The target is KH homology domain-containing protein 1-like.

Target sequence: MDIDGFNENAWWTLPENFDVPLVTFIDEAQEEHIFGHEDVYLRSIELHSNTLIQLERWFTASGQTRVTVVGPLRAKRWLMDMIRSVGSQQAYHQARGEKMLHRVQNQPLTKADLDNSFSMLAYIFGLILDMVFGF

Starting minibinder sequence: SNAVNFLYYGFLRQLKNLGLKPTEAITFDKVQEIVSKYDNEEDKLLVLYDYLDNELDKQAKNASPEDKKKIKEIQKELKKGKKELEKEIKKQ

Structure prediction before any mutation:
Amino acid sequence: MDIDGFNENAWWTLPENFDVPLVTFIDEAQEEHIFGHEDVYLRSIELHSNTLIQLERWFTASGQTRVTVVGPLRAKRWLMDMIRSVGSQQAYHQARGEKMLHRVQNQPLTKADLDNSFSMLAYIFGLILDMVFGF
Amino acid sequence: SNAVNFLYYGFLRQLKNLGLKPTEAITFDKVQEIVSKYDNEEDKLLVLYDYLDNELDKQAKNASPEDKKKIKEIQKELKKGKKELEKEIKKQ
């Protein structure tokens, strides 16, 4: 049952998983695409990613929803990468985002899913570039 | 802080588990505003317990009988958590 530690340490019982909530903003069309009509897929995405996702509709004057994610570091970063990729104007990134979205909507993420995400490496590299070169 | 976020998001998770949605008065920004008036973590948590319980009272006023029962379940857990915190404070 708890051999891999993931099931043994139910993520919501660990206070550190509520550190540094990750935040992004999406429009209504993106919210319906990712979470479904009336957020019908929200619970499935949470269960499959071991996160909690707070949606605050009409948060900005332009009608954007604030999306807040708490959970284990890898899981919340994976979700953030998925959300941003789905909304990307670049076809490669959007296609990767659609694959991620379909995966998490339909089945639990595995450790391999979380470990093989290029988003974590790209995110870290982007932060280094911003710090070093002012991007 | 860790403990404030733990209580707040744990509370949101419990609402979702029972099929309830938080009112618009229960937001991260509002919670931070309320707890920021206190310096120590125990006082922040005590005021947060009270705030959440009071907001649930307001939500229950217009709720269906089924939802009122669910709200009472959460309030029972909030009161239990607050009592345990009060006991720990007295030990110190």

All structures and changes in binding described here are computed predictions, not laboratory measurements.

## Variant 1: N5Q+F6Y+L12K

Compared with the starting design, N5Q+F6Y+L12K ranks lower for predicted binding. All three positions lie on binder helix 1: N5 hydrogen-bonds to the backbone of target F18, F6 rests against target T13, P15 and F18, and L12 meets target Q54. The variant cannot be placed reliably, and no single mutation can be blamed. The starting sequence remains the working design.

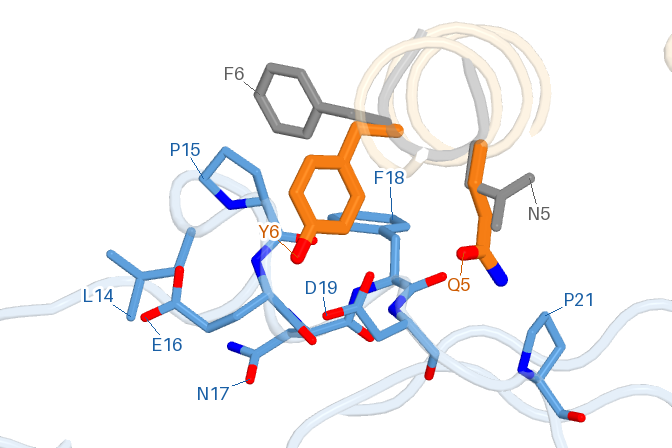
F6Y and N5Q, overlaid on the earlier pose near target P15, F18 and D19, with old side chains gray, new ones orange and target residues blue. Only one of the repeated predictions is pictured each time, with dashes for its possible hydrogen bonds; a bond that most other predictions lack is treated as absent in the text.

## Variant 2: R13F

In terms of predicted binding, R13F is a large step backward. Binder R13, on helix 1, lies against target W12 and L52, but with phenylalanine there is no dependable pose. A rigid ring may fit this patch less well than an aliphatic chain.

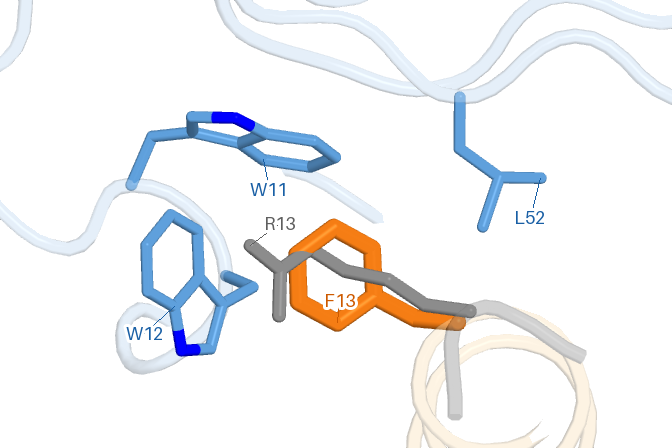
R13F beside target W11, W12 and L52.

## Variant 3: Y9F+I26T

The expected effect of Y9F+I26T is stronger binding, and both mutations enter the working design. Binder Y9 contacts target F18, P21 and V70, while F9 contacts target F18, L52 and V70. Dropping the hydroxyl plausibly suits so nonpolar a patch.

In the binder loop, T26 gives up the isoleucine's glancing contact with target Q54, while neighbouring T27 gains packing and a hydrogen bond with target E56. Binder L12 also reaches target L52. Either mutation could be responsible.

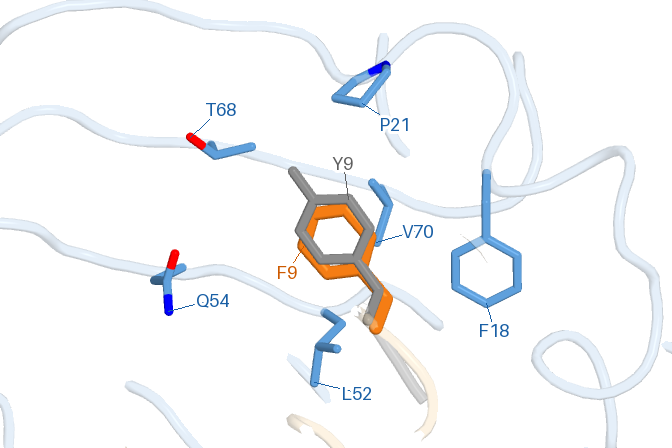
Y9F among target F18, P21, L52 and V70.

## Variant 4: Q14V

In this binder, Q14V sharply reduces predicted binding. Binder Q14, on helix 1, has no persistent target contact, and the variant has no reliable pose, so the contacts do not explain the loss.

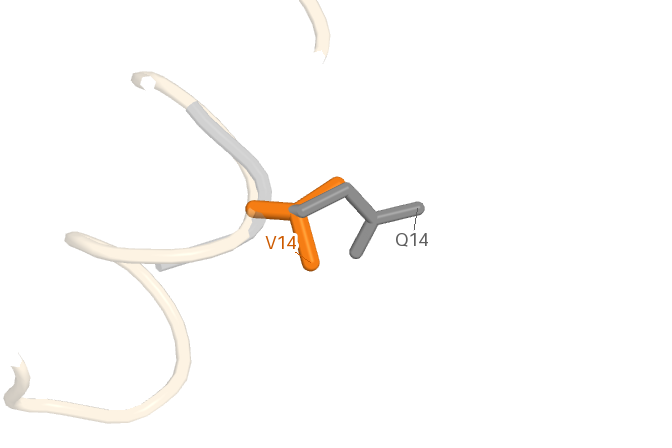
Q14V, with no target residue near enough to draw.

## Variant 5: A3P

The upshot for A3P is better predicted binding, and it is carried forward. Neither residue holds a target contact. Next door, binder N2 lets go of target P15 and now bonds to target D19 through its backbone. Proline often suits the first turn of a helix and may settle the start of helix 1.

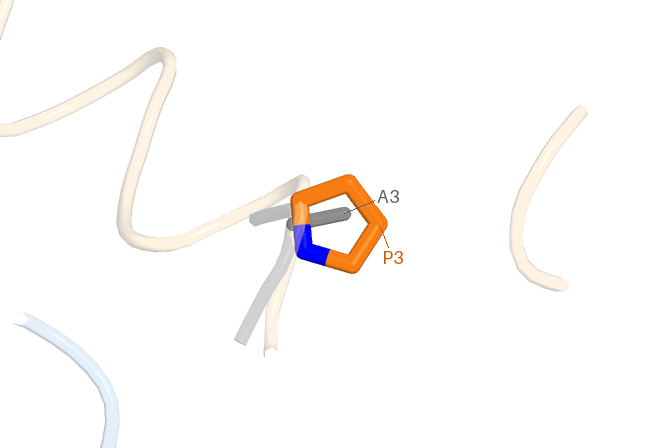
A3P, with no target residue within drawing range.

## Variant 6: F9V+P22H

Set against the working design, F9V+P22H ranks far lower for predicted binding. Binder F9 covers target F18, P21, L52 and V70, whereas the binder's loop residue P22 only grazes target Q54. The variant has no trustworthy placement. Valine may be too small for the patch, though losing the proline could also loosen the loop.

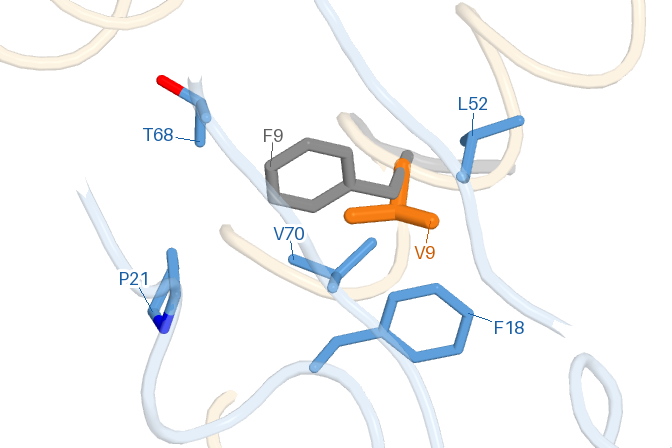
F9V, overlaid on the earlier pose among target F18, P21, L52 and V70.

## Variant 7: R13L+A25G+V31A

For modelled binding, R13L+A25G+V31A is a major setback. Binder L13 keeps the arginine's partners, target W12 and L52, while positions 25 (loop) and 31 (helix 2) make no lasting target contact before or after.

Elsewhere, the binder's T26 backbone gains a hydrogen bond to target Q54, but its T27 loses the bond to target E56 and its F6 leaves target T13. Glycine may let the loop rearrange, although its effect is not isolated.

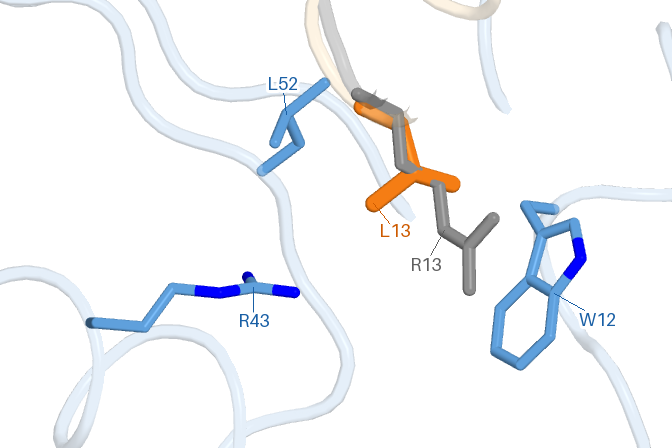
R13L beside target W12, R43 and L52.

## Variant 8: F9L+L12F

The predicted effect of F9L+L12F is much weaker binding. Binder F9 and L12 both touch target L52, with L12 also against target Q54, and their replacements yield no dependable pose. Moving the ring one helical turn along may underfill one site and crowd the other.

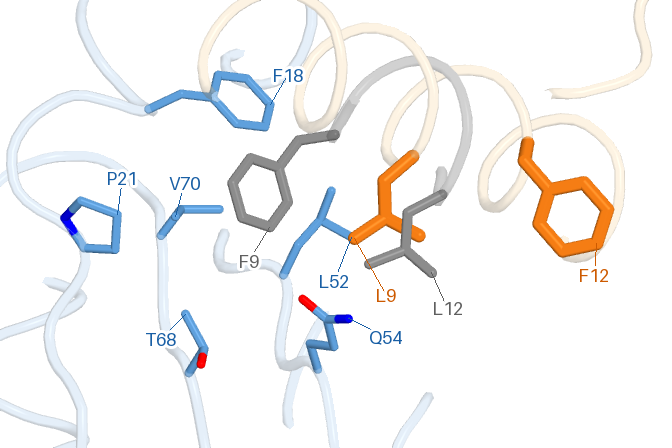
F9L and L12F near target F18, L52, Q54 and V70.

## Variant 9: N17E+V31A+N62S

In this binder, N17E+V31A+N62S boosts predicted binding, and all three join the working design. On binder helix 1, the hydrogen bond from N17 to target R43 becomes a salt bridge from E17. Charge pairing is the likeliest explanation, since binder positions 31 and 62 (helix 3) have no stable target contacts, but they could contribute indirectly.

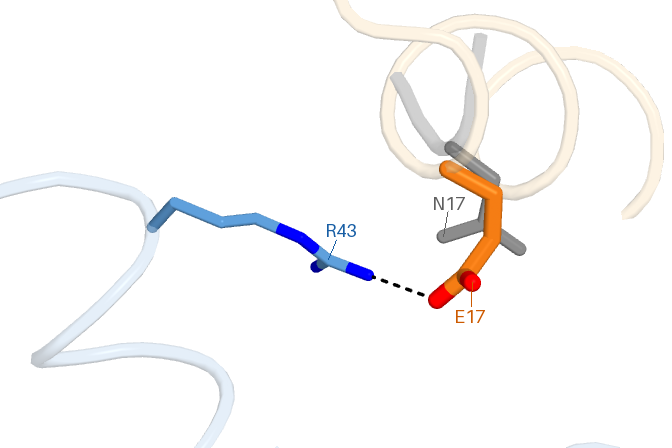
N17E facing target R43.

## Variant 10: F9N+L12H+K21H

With F9N+L12H+K21H, the bottom line is far poorer predicted binding. Binder F9 and L12 together cover target F18, L52, Q54 and V70, while K21 in the binder loop just brushes target E38. The variant cannot be positioned with confidence. Polar side chains are probably poor partners for this largely greasy surface.

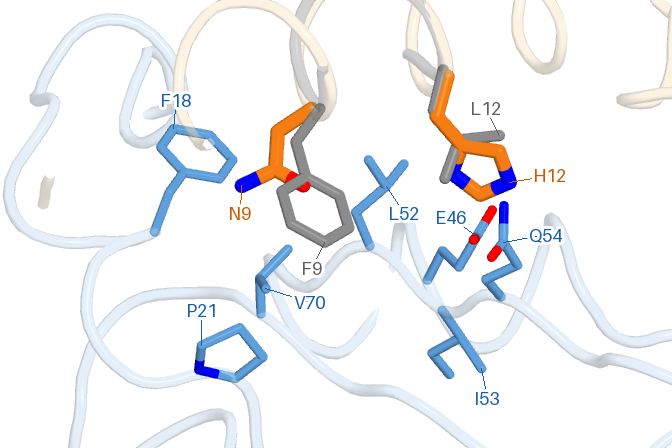
F9N and L12H, overlaid on the earlier pose near target F18, L52, Q54 and V70.

## Variant 11: R13L+E17N

Benchmarked against the working design, R13L+E17N ranks much lower for predicted binding. Binder L13 still meets target W12 and L52, but the salt bridge to target R43 reverts to a hydrogen bond, and binder F6 loses target T13. The missing charge pair may matter, and leucine finds no new partner to compensate.

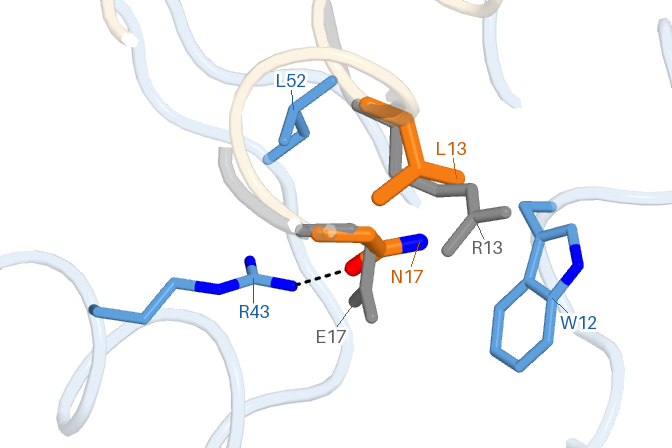
R13L and E17N beside target W12, R43 and L52.

## Variant 12: F9M+T27N+D29M

In terms of computed binding, F9M+T27N+D29M is a long step backward. Besides the binder's F9 ring, it replaces T27, which hydrogen-bonds to target E56, and D29 on helix 2, which forms a salt bridge with target R66. No reliable pose emerges. Binder D29 also sits near the like charge of target E56, but any relief of that repulsion is apparently outweighed.

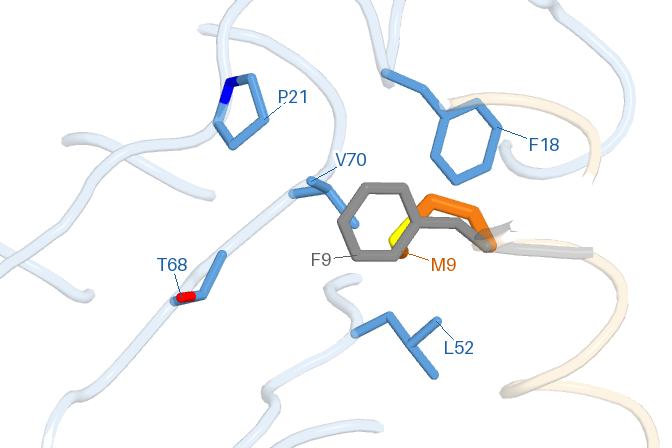
F9M, overlaid on the earlier pose among target F18, P21, L52 and V70.

## Variant 13: Q14V

The expected effect of Q14V, now made on the updated working design, is weaker binding. Neither glutamine nor valine engages the target steadily, and binder F6 loses target T13. Valine is a poorer helix former, which may be a cost when it has nothing to pack against.

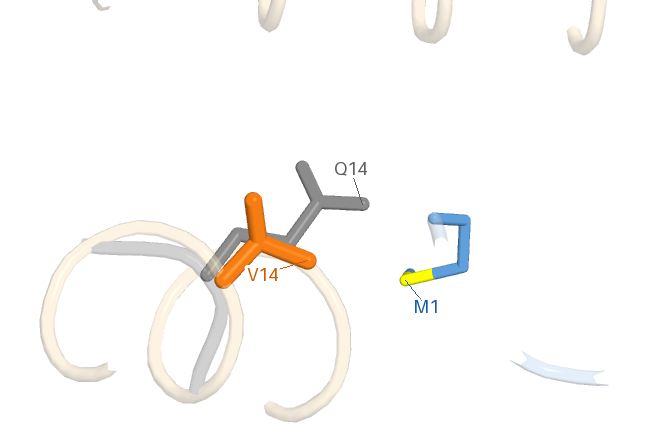
Q14V near target M1.

## Variant 14: Q14V+T26I

In this binder, Q14V+T26I greatly reduces predicted binding. The pose shifts, with binder V14 still lacking a partner. Where binder T26 skims target Q54, I26 makes a backbone hydrogen bond to it, which does not explain the loss. The drop exceeds that for Q14V alone, suggesting that threonine is preferable at 26 in this background.

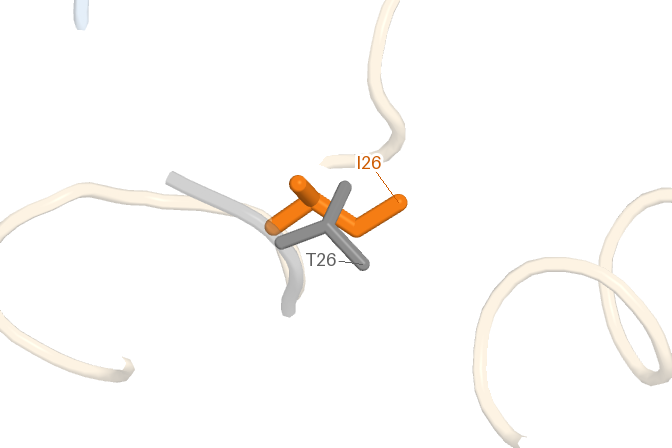
T26I, with the old binder overlaid on the new pose and no target residue close enough to show.

## Variant 15: E17N+F28L

The upshot for E17N+F28L is much worse predicted binding. Binder F28, on helix 2, rests on target P21 and bonds through its backbone to target Q54, whereas L28 retains only a faint contact with the latter. The salt bridge to target R43 also gives way to a hydrogen bond, so two separate anchors appear weakened.

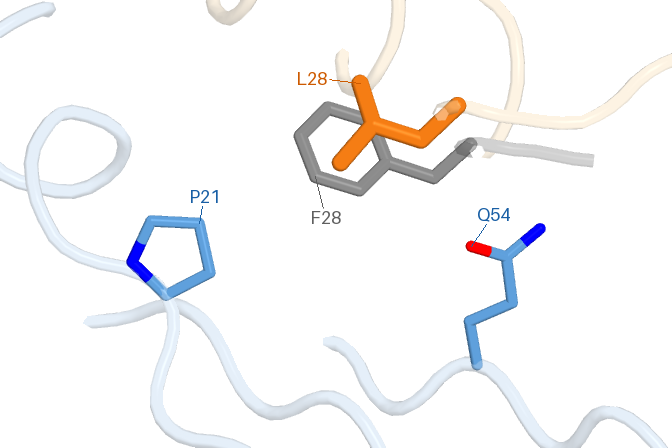
F28L beside target P21 and Q54.

## Variant 16: F28L

Relative to the working design, F28L alone ranks lower for predicted binding. Again the packing on target P21 and the hydrogen bond to target Q54 disappear, so the ring may help position the binder backbone. The loss is milder than with E17N added, suggesting that binder E17 is useful in this setting.

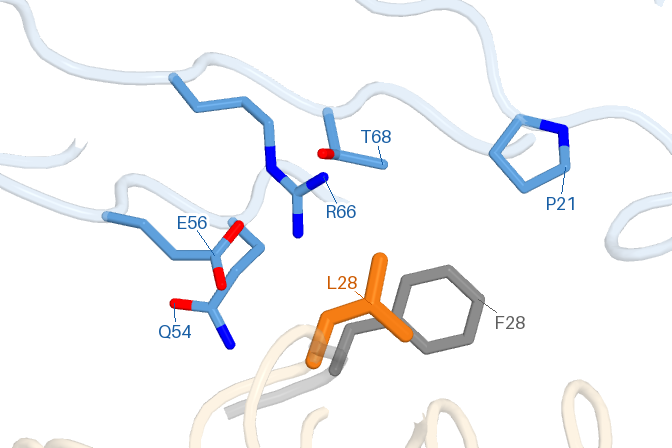
F28L near target P21, Q54, E56 and R66.

## Variant 17: R13L+Q14V+E17N

In terms of predicted binding, R13L+Q14V+E17N is an improvement, and it becomes the working design. The pose shifts, and the binder gains contacts with the target's C-terminal helical segment. Binder L13 adds target M120 to W12 and L52, while V14, unlike the glutamine, nestles against target S117, M120 and L121. Binder P3 reaches target M131 and V132, and binder F6 trades target T13 for I124.

This largely hydrophobic packing seems to outweigh exchanging the salt bridge to target R43 for a hydrogen bond. On the same background, Q14V and R13L+E17N each lower predicted binding, so the gain depends on combining them.

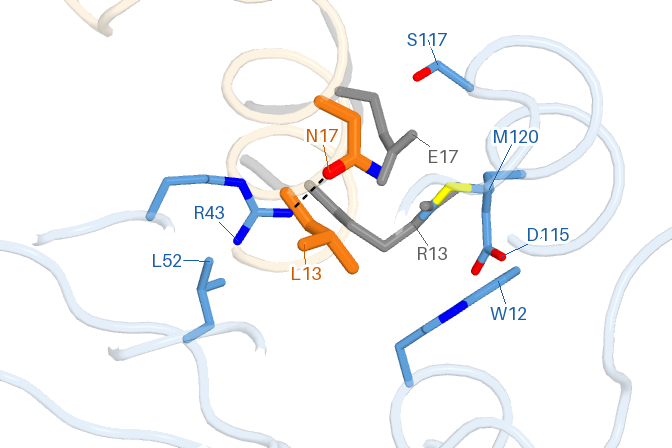
R13L and E17N, with the old binder overlaid on the new pose near target W12, R43, L52 and M120.

## The resulting design

Variant 17 is the best overall, with far better predicted binding than the start and a confidently modelled interface. It carries A3P+Y9F+R13L+Q14V+I26T+V31A+N62S, with position 17 back to asparagine.

Final sequence: SNPVNFLYFGFLLVLKNLGLKPTEATTFDKAQEIVSKYDNEEDKLLVLYDYLDNELDKQAKSASPEDKKKIKEIQKELKKGKKELEKEIKKQ

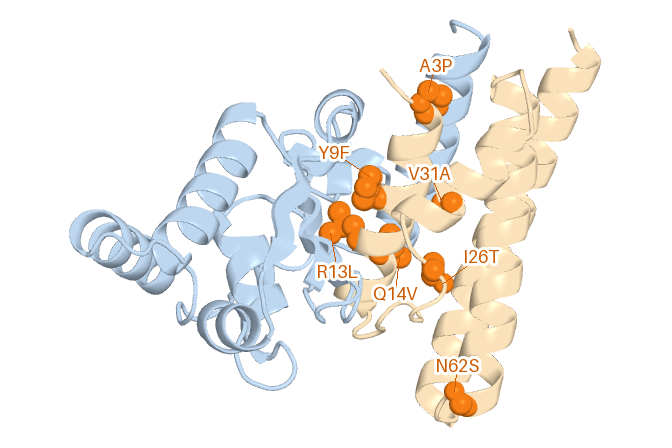
The whole final complex, with the target pale blue, the binder pale orange and side chains that differ from the start as orange spheres.

## What this target wants

The predictions favor a hydrophobic face on binder helix 1, centred on F9 against target F18, P21, L52 and V70 and flanked by binder F6 and L12. Every variant replacing one of these three fares worse, though always with other mutations present. Binder F28 extends this face over target P21, where leucine is a poorer substitute.

Around it, they favor complementary polar groups: binder N5 to the target F18 backbone, binder Y8 to target Q54, binder K16 to target E46 and binder D29 to target R66. Target R43 accepts asparagine or glutamate at binder position 17, with glutamate apparently preferred in the earlier pose. Proline at 3 and threonine at 26 are also worth keeping.

Finally, they favor covering the target's greasy C-terminal segment. Binder L13 and V14 meet target M120, binder L7, Y49 and L78 surround target F125, and binder L85 reaches target L129 and F133. The changes to avoid are phenylalanine at 13, loss of the ring at 9 or 28, polar replacements at 9 and 12, and either L13 or V14 without the other, since they succeed only together and alongside N17.